The target is a BRCT domain-containing protein from an unclassified tailed phage (Caudoviricetes), and the sequence shown may be only one domain of it. The binder is a nanobody, a single antibody domain that usually grips its target with three loops, CDR1, CDR2 and CDR3. Everything here, structures and outcomes alike, is computed, not measured, so whether any of these designs really binds is unknown.

Target sequence: MTDVLSTPHIFKGKYIAITGVFELYTRYELQRAIKQLGGRVATVIDKRISFLLAGDDPGRRLVEAQRFGIRIVREDELIHLLGLKGHVSEIKTPDRQDP

Starting design: QVQLQESGGGLVQAGGSLRLSCAASGSTSSIDAMGWYRQAPGKEREFVAGITRSGIPLYADSVKGRFTISRDNAKNTVYLQMNSLKPEDTAVYYCAVSLVPGSRYRRLVNGEMDYWGQGTQVTVSS

Predicted structure:
Amino acid sequence: MTDVLSTPHIFKGKYIAITGVFELYTRYELQRAIKQLGGRVATVIDKRISFLLAGDDPGRRLVEAQRFGIRIVREDELIHLLGLKGHVSEIKTPDRQDP
Amino acid sequence: QVQLQESGGGLVQAGGSLRLSCAASGSTSSIDAMGWYRQAPGKEREFVAGITRSGIPLYADSVKGRFTISRDNAKNTVYLQMNSLKPEDTAVYYCAVSLVPGSRYRRLVNGEMDYWGQGTQVTVSS
């Protein structure tokens, strides 16, 4: 995979939605990963969405995303898109305490 | 409640291949993720490969491209095909399973598994 210093991750600056159940990741871990890679988590499916991360039982959100031509990312592809360190919960930030 | 039996270890020359098998018995309907770990003398146990219930594989960087994990859910058996073996692969290989669904990536990589096999020796000579 490309390193962060030379090429931004494909999620950077993008709206990403999540649907369904994942075997390797919790929804919370995916939301954190998206944010740490420079993306934004979207809660509704509309034309702003660049990627839908679709696990098992994705429901009608998959159909909606397909109607908008949104790229669908299944879990096996997701592992590769997150790179060799597909687990992003270990990315340290000095102060992530939220108000 | 779950017993694991590894087989397929042995002595092989560098560049050779081995196929490990691990059969689970007992209360197997609850098995979720399955994995392989290894421990060389004087070193910590390390993750080698894991596979989810649906068959999604995950590999340590050191074995990627050389090892292939697979599972047969009907037989409750996990396999590790090891190709292009190197002396650095010499270790006791342990099979393990998790009964906990969810955040399996972290659990697999960190070895947070519920049941472990007794291990099988793999020795790769130069």

Residues are numbered sequentially along each chain as shown. The site on the target joins loops and helices. Its loop residues are Val21, Phe22, Glu23, Leu24, Tyr25, Thr26, Leu84, His87 and Val88; its helix residues are Glu29, Glu75, Asp76, Ile79 and His80. Greasy side chains therefore sit close to several acidic ones. The model cannot place the starting design on the target with confidence, so its contacts cannot be read. Each variant below is compared with the best design so far.

Q: Thr28 sits in the binder's CDR1. What does T28I do, trading a small polar side chain for a greasy one?

A: It makes no real difference to the prediction, so Thr28 stays. Neither version has a trustworthy placement on the target, so no contact can be assigned to Thr28 or Ile28, and the contacts offer no explanation.

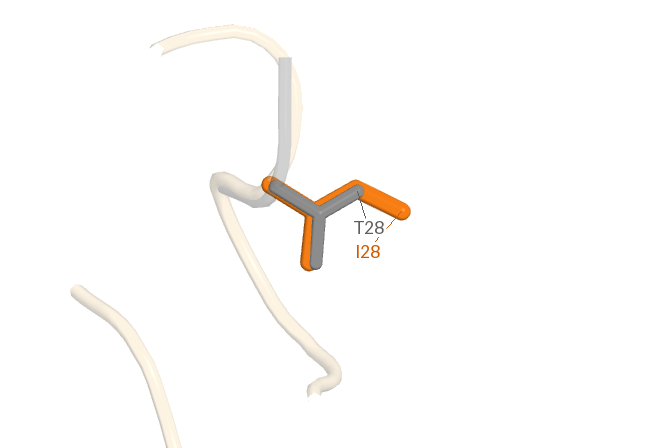
Close-up of T28I, with the old binder laid onto the new pose: old side chain gray, new one orange, and no target residue close enough to be drawn. Each close-up shows one of several predicted models, with close polar atoms joined by dashes; the text follows the consensus of the predictions, so the two can differ.

Q: Ser54 is in CDR2. What happens with S54Y, which puts a large aromatic ring in place of a very small side chain?

A: A predicted loss, and the change is dropped. The placement remains uncertain both before and after, so what either residue does at the interface is unknown. Tyrosine's bulk may be hard to fit here, but no contact is available to test that idea.

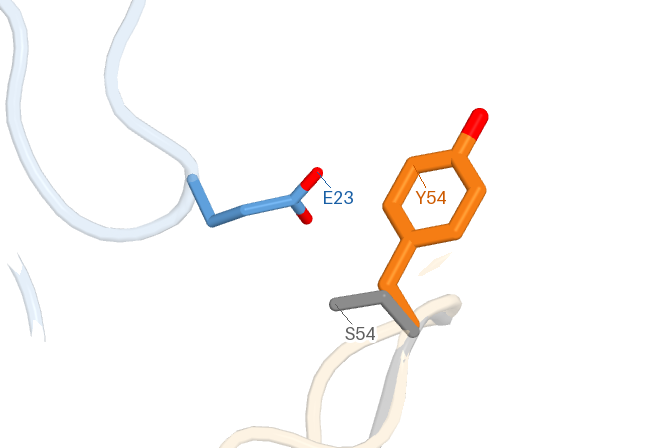
Close-up of S54Y, with the old binder laid onto the new pose, near the target's Glu23.

Q: Tyr105 lies in the middle of CDR3. How does Y105P fare, replacing a flexible aromatic residue with a rigid ring?

A: This variant is also a predicted loss, and Tyr105 is kept. Proline restricts the shape of the backbone, which may not suit this loop. That is only a guess, because the model settles on no reliable pose with either residue.

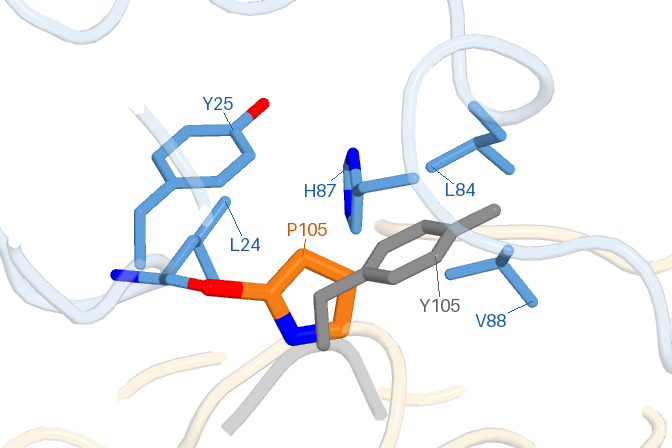
Close-up of Y105P, with the old binder laid onto the new pose, near the target's Leu24, Tyr25, Leu84, His87 and Val88.

Q: The same CDR3 position can take a branched, greasy side chain instead. What does Y105I do?

A: It brings a predicted gain and becomes the best design so far. The binder now has a confident placement. Ile105 pairs backbone to backbone with the target's Leu24 through a hydrogen bond, and its side chain rests against Leu24, Tyr25, Leu84 and His87. A likely reason is that a compact, greasy side chain suits this largely hydrophobic pocket better than tyrosine, with its polar hydroxyl.

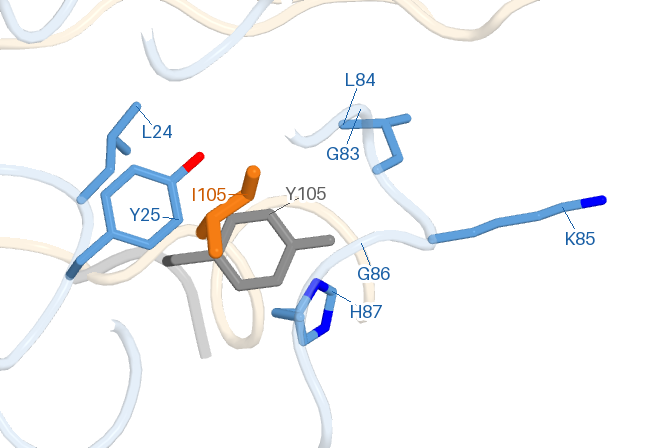
Close-up of Y105I, with the target's Leu24, Tyr25, Leu84 and His87 among the residues drawn.

Q: Ser103 is two places earlier in CDR3. What does S103T do, adding one methyl group while keeping the hydroxyl?

A: Another predicted gain, so Thr103 is carried forward. The contacts do not show why: serine and threonine both touch the target's Glu23 and Leu24 only lightly. The extra methyl may help the loop hold its shape, but that is an inference.

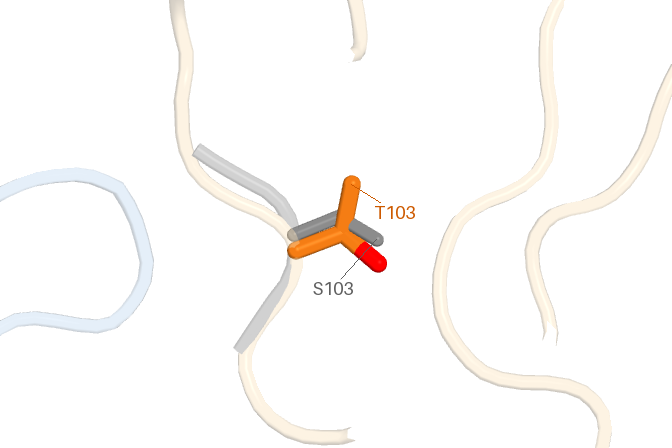
Close-up of S103T, with the old binder laid onto the new pose; no target residue is close enough to be drawn.

Q: Next to it in CDR3 is Arg104. What follows from R104W, which swaps a long, charged side chain for a bulky aromatic one?

A: A large predicted loss; Arg104 stays. In the best design so far, its side chain hydrogen-bonds to the backbone of the target's Phe22 and Glu23 and lies along Leu24, Tyr25 and Thr26. With Trp104 the confident placement disappears. Tryptophan has no positive charge and far less hydrogen-bonding capacity, so it probably cannot replace what arginine does here.

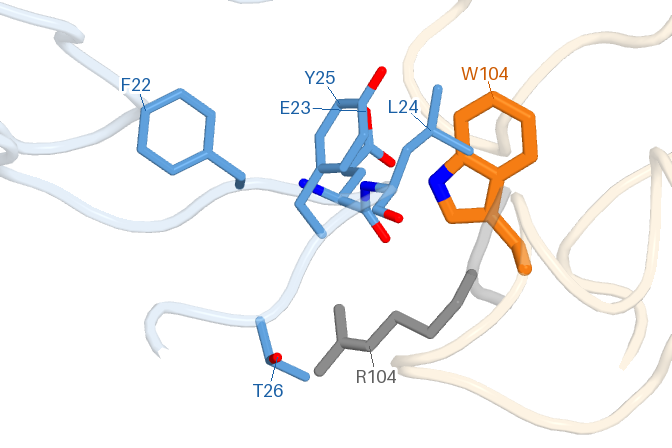
Close-up of R104W, with the variant laid onto the earlier design's pose, near the target's Phe22, Glu23, Leu24, Tyr25 and Thr26.

Q: Glu112 is near the end of CDR3. What does E112N do, removing a negative charge and shortening the side chain?

A: Hardly anything: the prediction is about level, and Glu112 is retained. Neither residue keeps a steady contact with the target. The pose as a whole shifts, yet without a lasting contact at this position there is little to explain.

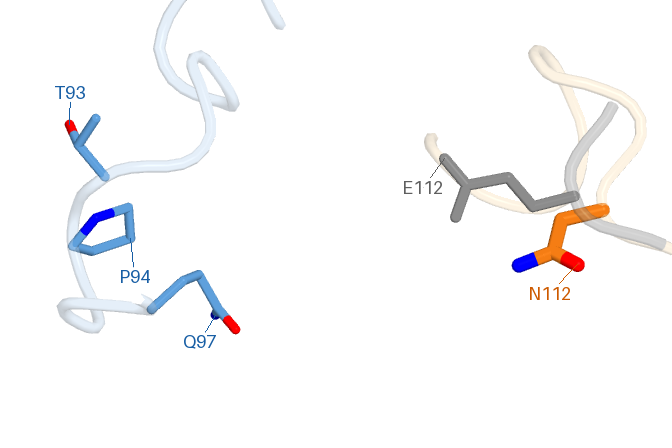
Close-up of E112N, near the target's Thr93, Pro94 and Gln97.

Q: Two changes now come together, Y59K in CDR2 and T103G in CDR3. What does the pair do?

A: The pair gives a predicted loss, and both changes are dropped. Residue 59 grazes the target's Leu84 as tyrosine or as lysine. Gly103 still brushes Glu23 and Leu24, and now Thr26 and Glu29 too, while neighbouring Arg104 no longer rests on Leu24. Glycine's flexibility may disturb the loop, but the two changes are not tested apart, so neither can be blamed alone.

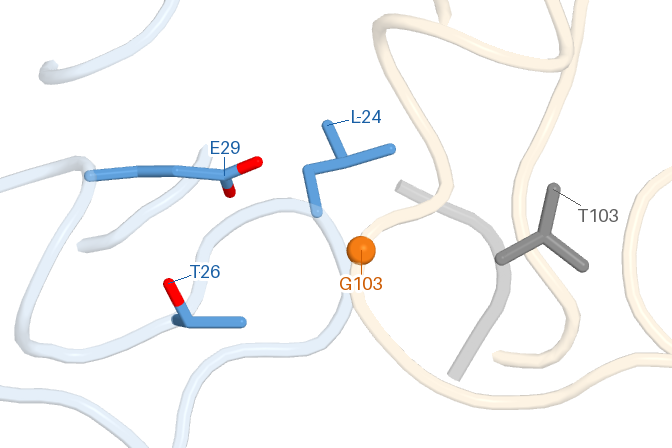
Close-up of T103G, with the old binder laid onto the new pose, near the target's Leu24, Thr26 and Glu29.

Q: Gly102 has no side chain and sits in CDR3 beside Thr103. What does G102R do, adding a long, positive one?

A: A predicted gain, and Arg102 joins the best design so far. Where Gly102 only grazes the target's Glu23, Arg102 lies against both Val21 and Glu23. Arg104 also picks up a side-chain hydrogen bond to the backbone of Tyr25. The positive charge probably suits the neighbourhood of acidic Glu23.

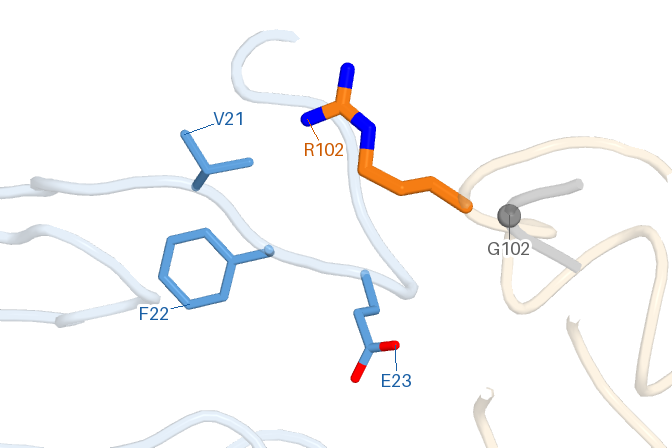
Close-up of G102R, with the target's Val21, Phe22 and Glu23.

Q: Another pair: Y59H in CDR2 and V109L in CDR3. How do they fare together?

A: Together they bring a predicted gain, and both are carried forward. His59 touches the target's Leu84 as lightly as Tyr59 does. Leu109 packs against Leu84, just as Val109 does, while the binder's Phe47 loses its own packing there. The slightly longer leucine may fill the greasy contact better, but the pair is never split, so the credit cannot be assigned.

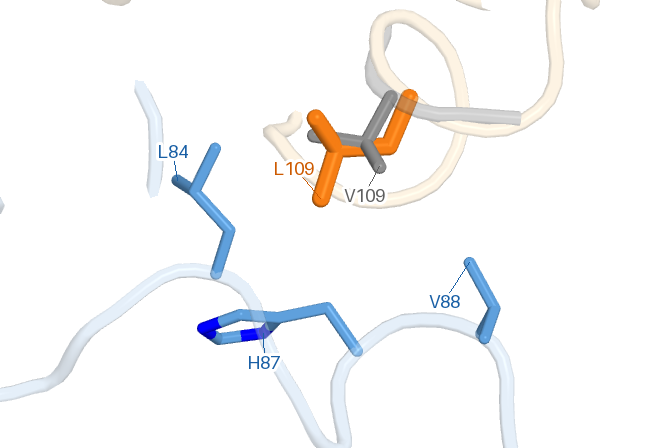
Close-up of V109L, near the target's Leu84, His87 and Val88.

Q: Back in CDR2, what does S54Q do, giving Ser54's position a longer, uncharged polar side chain?

A: It is a predicted loss, so serine remains. Ser54 makes one hydrogen bond to the target's Glu23 through its backbone and another beyond that. Gln54 keeps the backbone bond and leans on Glu23, but its other hydrogen bond goes to the target's Asp56 instead. The small serine may simply fit more neatly beside Glu23.

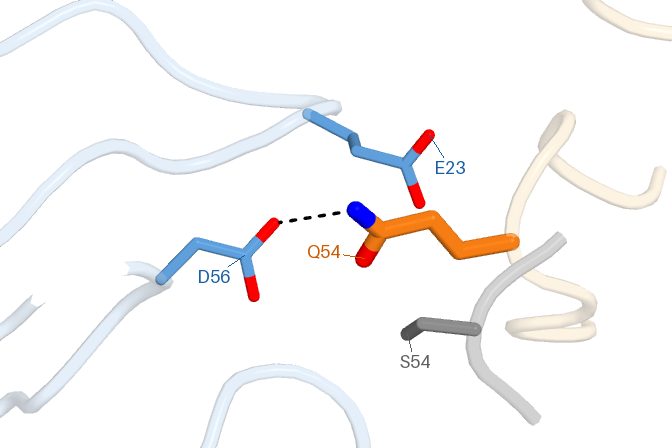
Close-up of S54Q, with the target's Glu23 and Asp56.

Q: What if two CDR3 positions return to their starting residues at once, with R102G and I105Y?

A: The result is a large predicted loss, and neither change is kept. Before them, Arg102 packs on the target's Val21 and Glu23, while Ile105 bonds to Leu24's backbone and nestles against Leu24, Tyr25 and His87. Afterwards the model has no placement it trusts. Losing a charged contact and a greasy one together may be too much, though this variant cannot say which matters more.

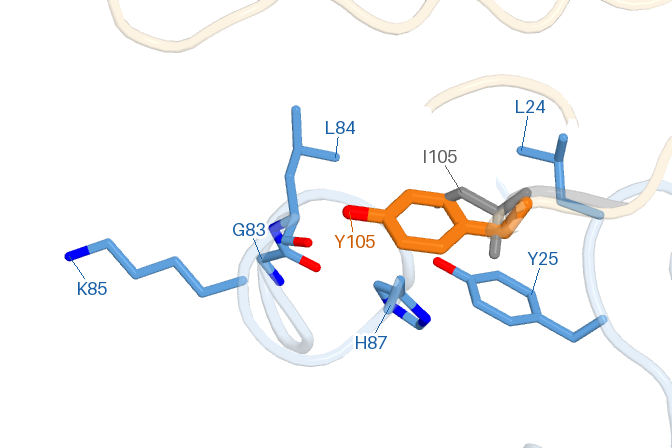
Close-up of I105Y, with the variant laid onto the earlier design's pose, near the target's Leu24, Tyr25, Leu84 and His87, among others.

Q: Leu109 is near the far end of CDR3. What does L109R do, replacing a greasy side chain with a charged one?

A: The predicted loss is large, and Leu109 stays. Leu109 packs on the target's Leu84. Arg109 does so too, and adds a side-chain hydrogen bond to Leu84's backbone, but it also lies against Lys85. Putting two positive charges close together is a plausible cost. Elsewhere, Ile105 and Phe47 gain packing on Leu84, while Ile105 leaves His87 and Asn110 leaves Val88.

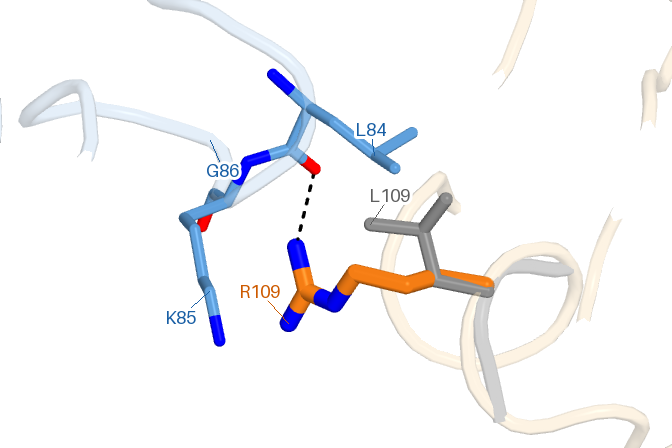
Close-up of L109R, with the old binder laid onto the new pose, near the target's Leu84, Lys85 and Gly86.

Q: Thr103 can be trimmed by a single methyl group. What does T103S do?

A: A large predicted loss for so small a change; threonine is kept. Residue 103 itself still brushes the target's Glu23 and Leu24 in the same way. The difference appears next door, where Arg104 loses its hydrogen bonds to the backbone of Phe22 and Glu23 and its packing on Leu24. The methyl group may help hold the loop so that Arg104 can reach them.

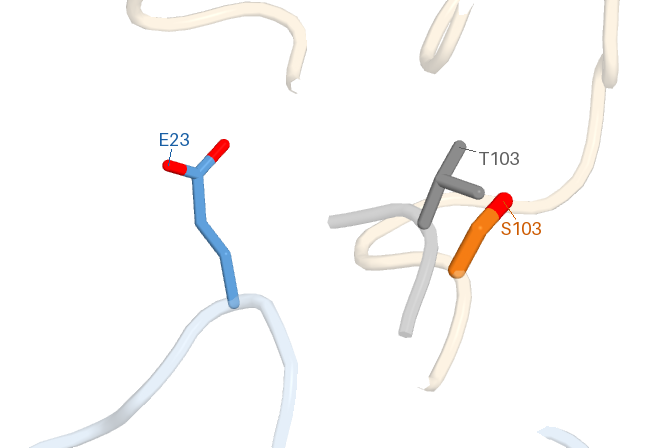
Close-up of T103S, near the target's Glu23.

Q: Now S54K in CDR2 is combined with R106S in CDR3. What does this pair do?

A: It is a predicted loss, and both changes are set aside. Lys54 keeps the backbone hydrogen bond to the target's Glu23 and packs on it, but trades Ser54's other bond there for a salt bridge with Asp56. Arg106 lightly touches Glu29, His87 and Val88; Ser106 holds no steady contact, perhaps because it is too short. Asn110 also loses its packing on Val88. This variant alone cannot divide the blame.

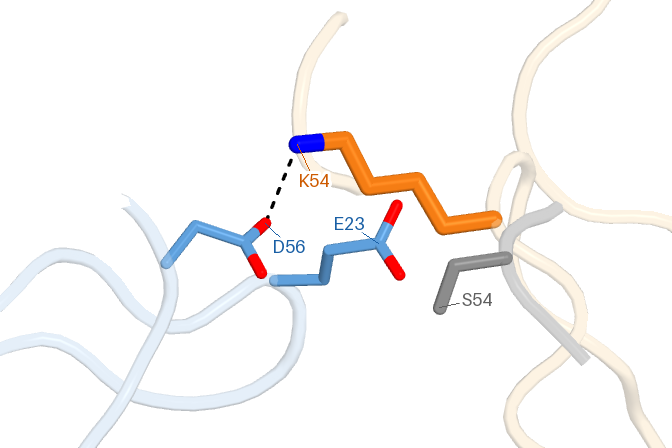
Close-up of S54K, with the target's Glu23 and Asp56.

Q: Two CDR3 arginines change at once, in R104K and R106E. What is the effect?

A: Another predicted loss, and both arginines remain. Lys104 still hydrogen-bonds to the backbone of the target's Phe22 and Glu23 and lies along Leu24, Tyr25 and Thr26, but the bond to Tyr25's backbone is gone. Glu106 sits near Glu29, where two negative charges should repel. Asn110 again comes away from Val88. Either change could contribute, and they are not separated.

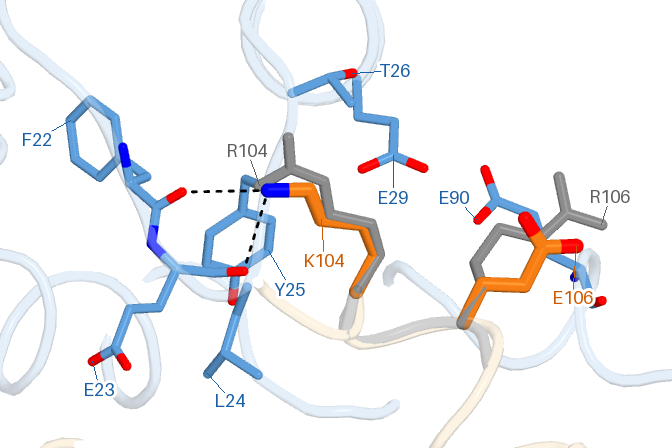
Close-up of R104K and R106E, with the old binder laid onto the new pose, near the target's Phe22, Glu23, Leu24, Tyr25, Thr26, Glu29 and Glu90.

Q: What does S54K do on its own?

A: Alone, it is still a predicted loss, so Ser54 stays. Lys54 keeps its backbone bond to the target's Glu23, packs on Glu23 and Asp56, and forms the salt bridge with Asp56. Yet Ile105 loses its packing on His87, and Asn110 its packing on Val88. The new charge pair apparently does not repay the cost of a bulkier side chain here.

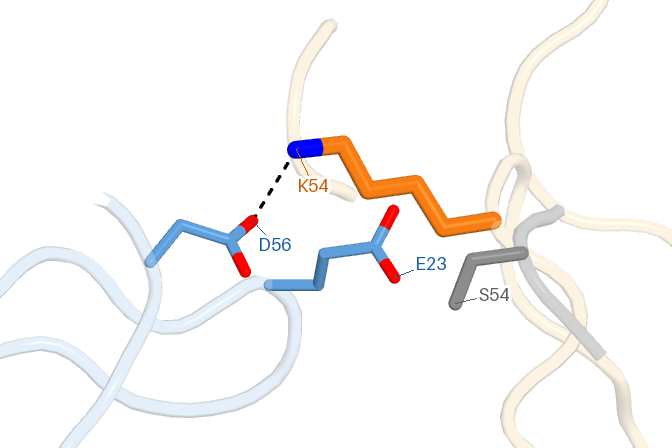
Close-up of S54K as a single change, with the target's Glu23 and Asp56.

Q: One more pair: P57G in CDR2 and R106K in CDR3. What do they do?

A: The prediction stays about level, and neither change is adopted. Pro57 and Gly57 both only graze the target's Ile79. Lys106 keeps a light touch on His87 but gives up those on Glu29 and Val88. Since lysine preserves the positive charge and these contacts are slight to begin with, a small effect is unsurprising.

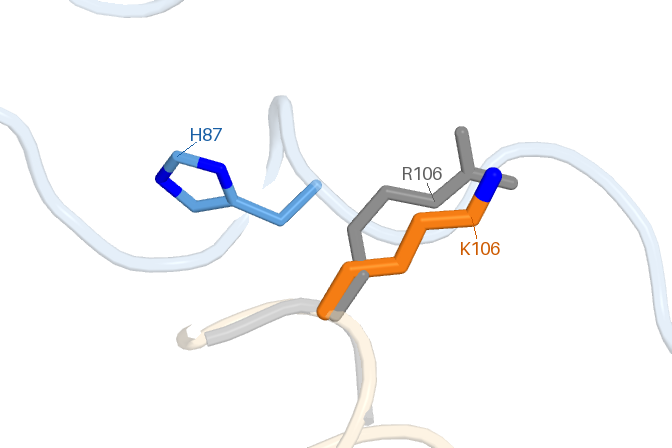
Close-up of R106K, with the old binder laid onto the new pose, near the target's His87.

The overall best is the design carrying Y59H, G102R, S103T, Y105I and V109L. It is a large predicted gain over the starting design, and its modelled interface is confident.

Final design: QVQLQESGGGLVQAGGSLRLSCAASGSTSSIDAMGWYRQAPGKEREFVAGITRSGIPLHADSVKGRFTISRDNAKNTVYLQMNSLKPEDTAVYYCAVSLVPRTRIRRLLNGEMDYWGQGTQVTVSS

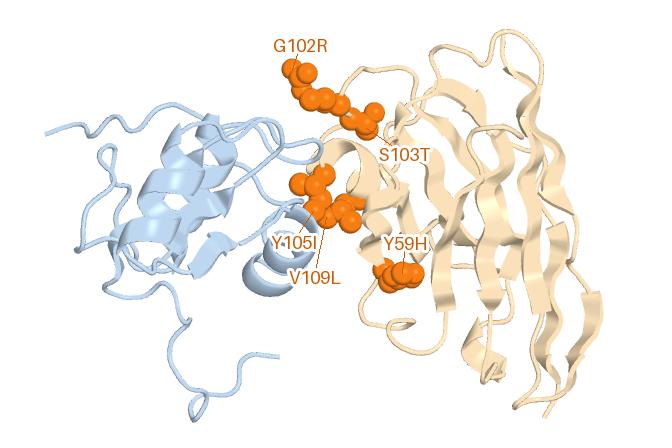
The whole final complex, with the target in pale blue, the binder in pale orange, and the side chains that differ from the start as orange spheres.

What does this target want from a binder? The predictions favor a CDR3 that does most of the work along the target's Val21 to Thr26 loop. Position 104 wants arginine, whose side chain reaches the backbone of Phe22, Glu23 and Tyr25; tryptophan fares far worse, and lysine does worse in a pair. Position 105 wants compact, greasy isoleucine against Leu24, Tyr25 and His87, rather than proline or tyrosine. Position 102 favors a positive arginine beside Glu23, and position 103 favors threonine over serine, even though it barely makes contact itself. Position 109 wants a greasy side chain on Leu84 and should avoid arginine near Lys85; whether leucine really beats valine is unsettled, because that change came with Y59H.

CDR2 supports this grip. Ser54 should stay small, since tyrosine, glutamine and lysine all bring predicted losses. Around it, Thr52 hydrogen-bonds to Glu23 and packs on Glu23 and Leu24, Arg53 bonds to Glu23 through its backbone, and Ile56 packs on Glu75 and Asp76. In CDR3, Asn110 adds packing on Val88. Those four positions are never varied, so their best residues remain open. At position 106, a positive charge seems the safer choice near Glu29, though each change there came with another. The broad lesson is to match greasy with greasy, to set positive charge by Glu23, and not to expect a new hydrogen bond or salt bridge to make up for a poor fit.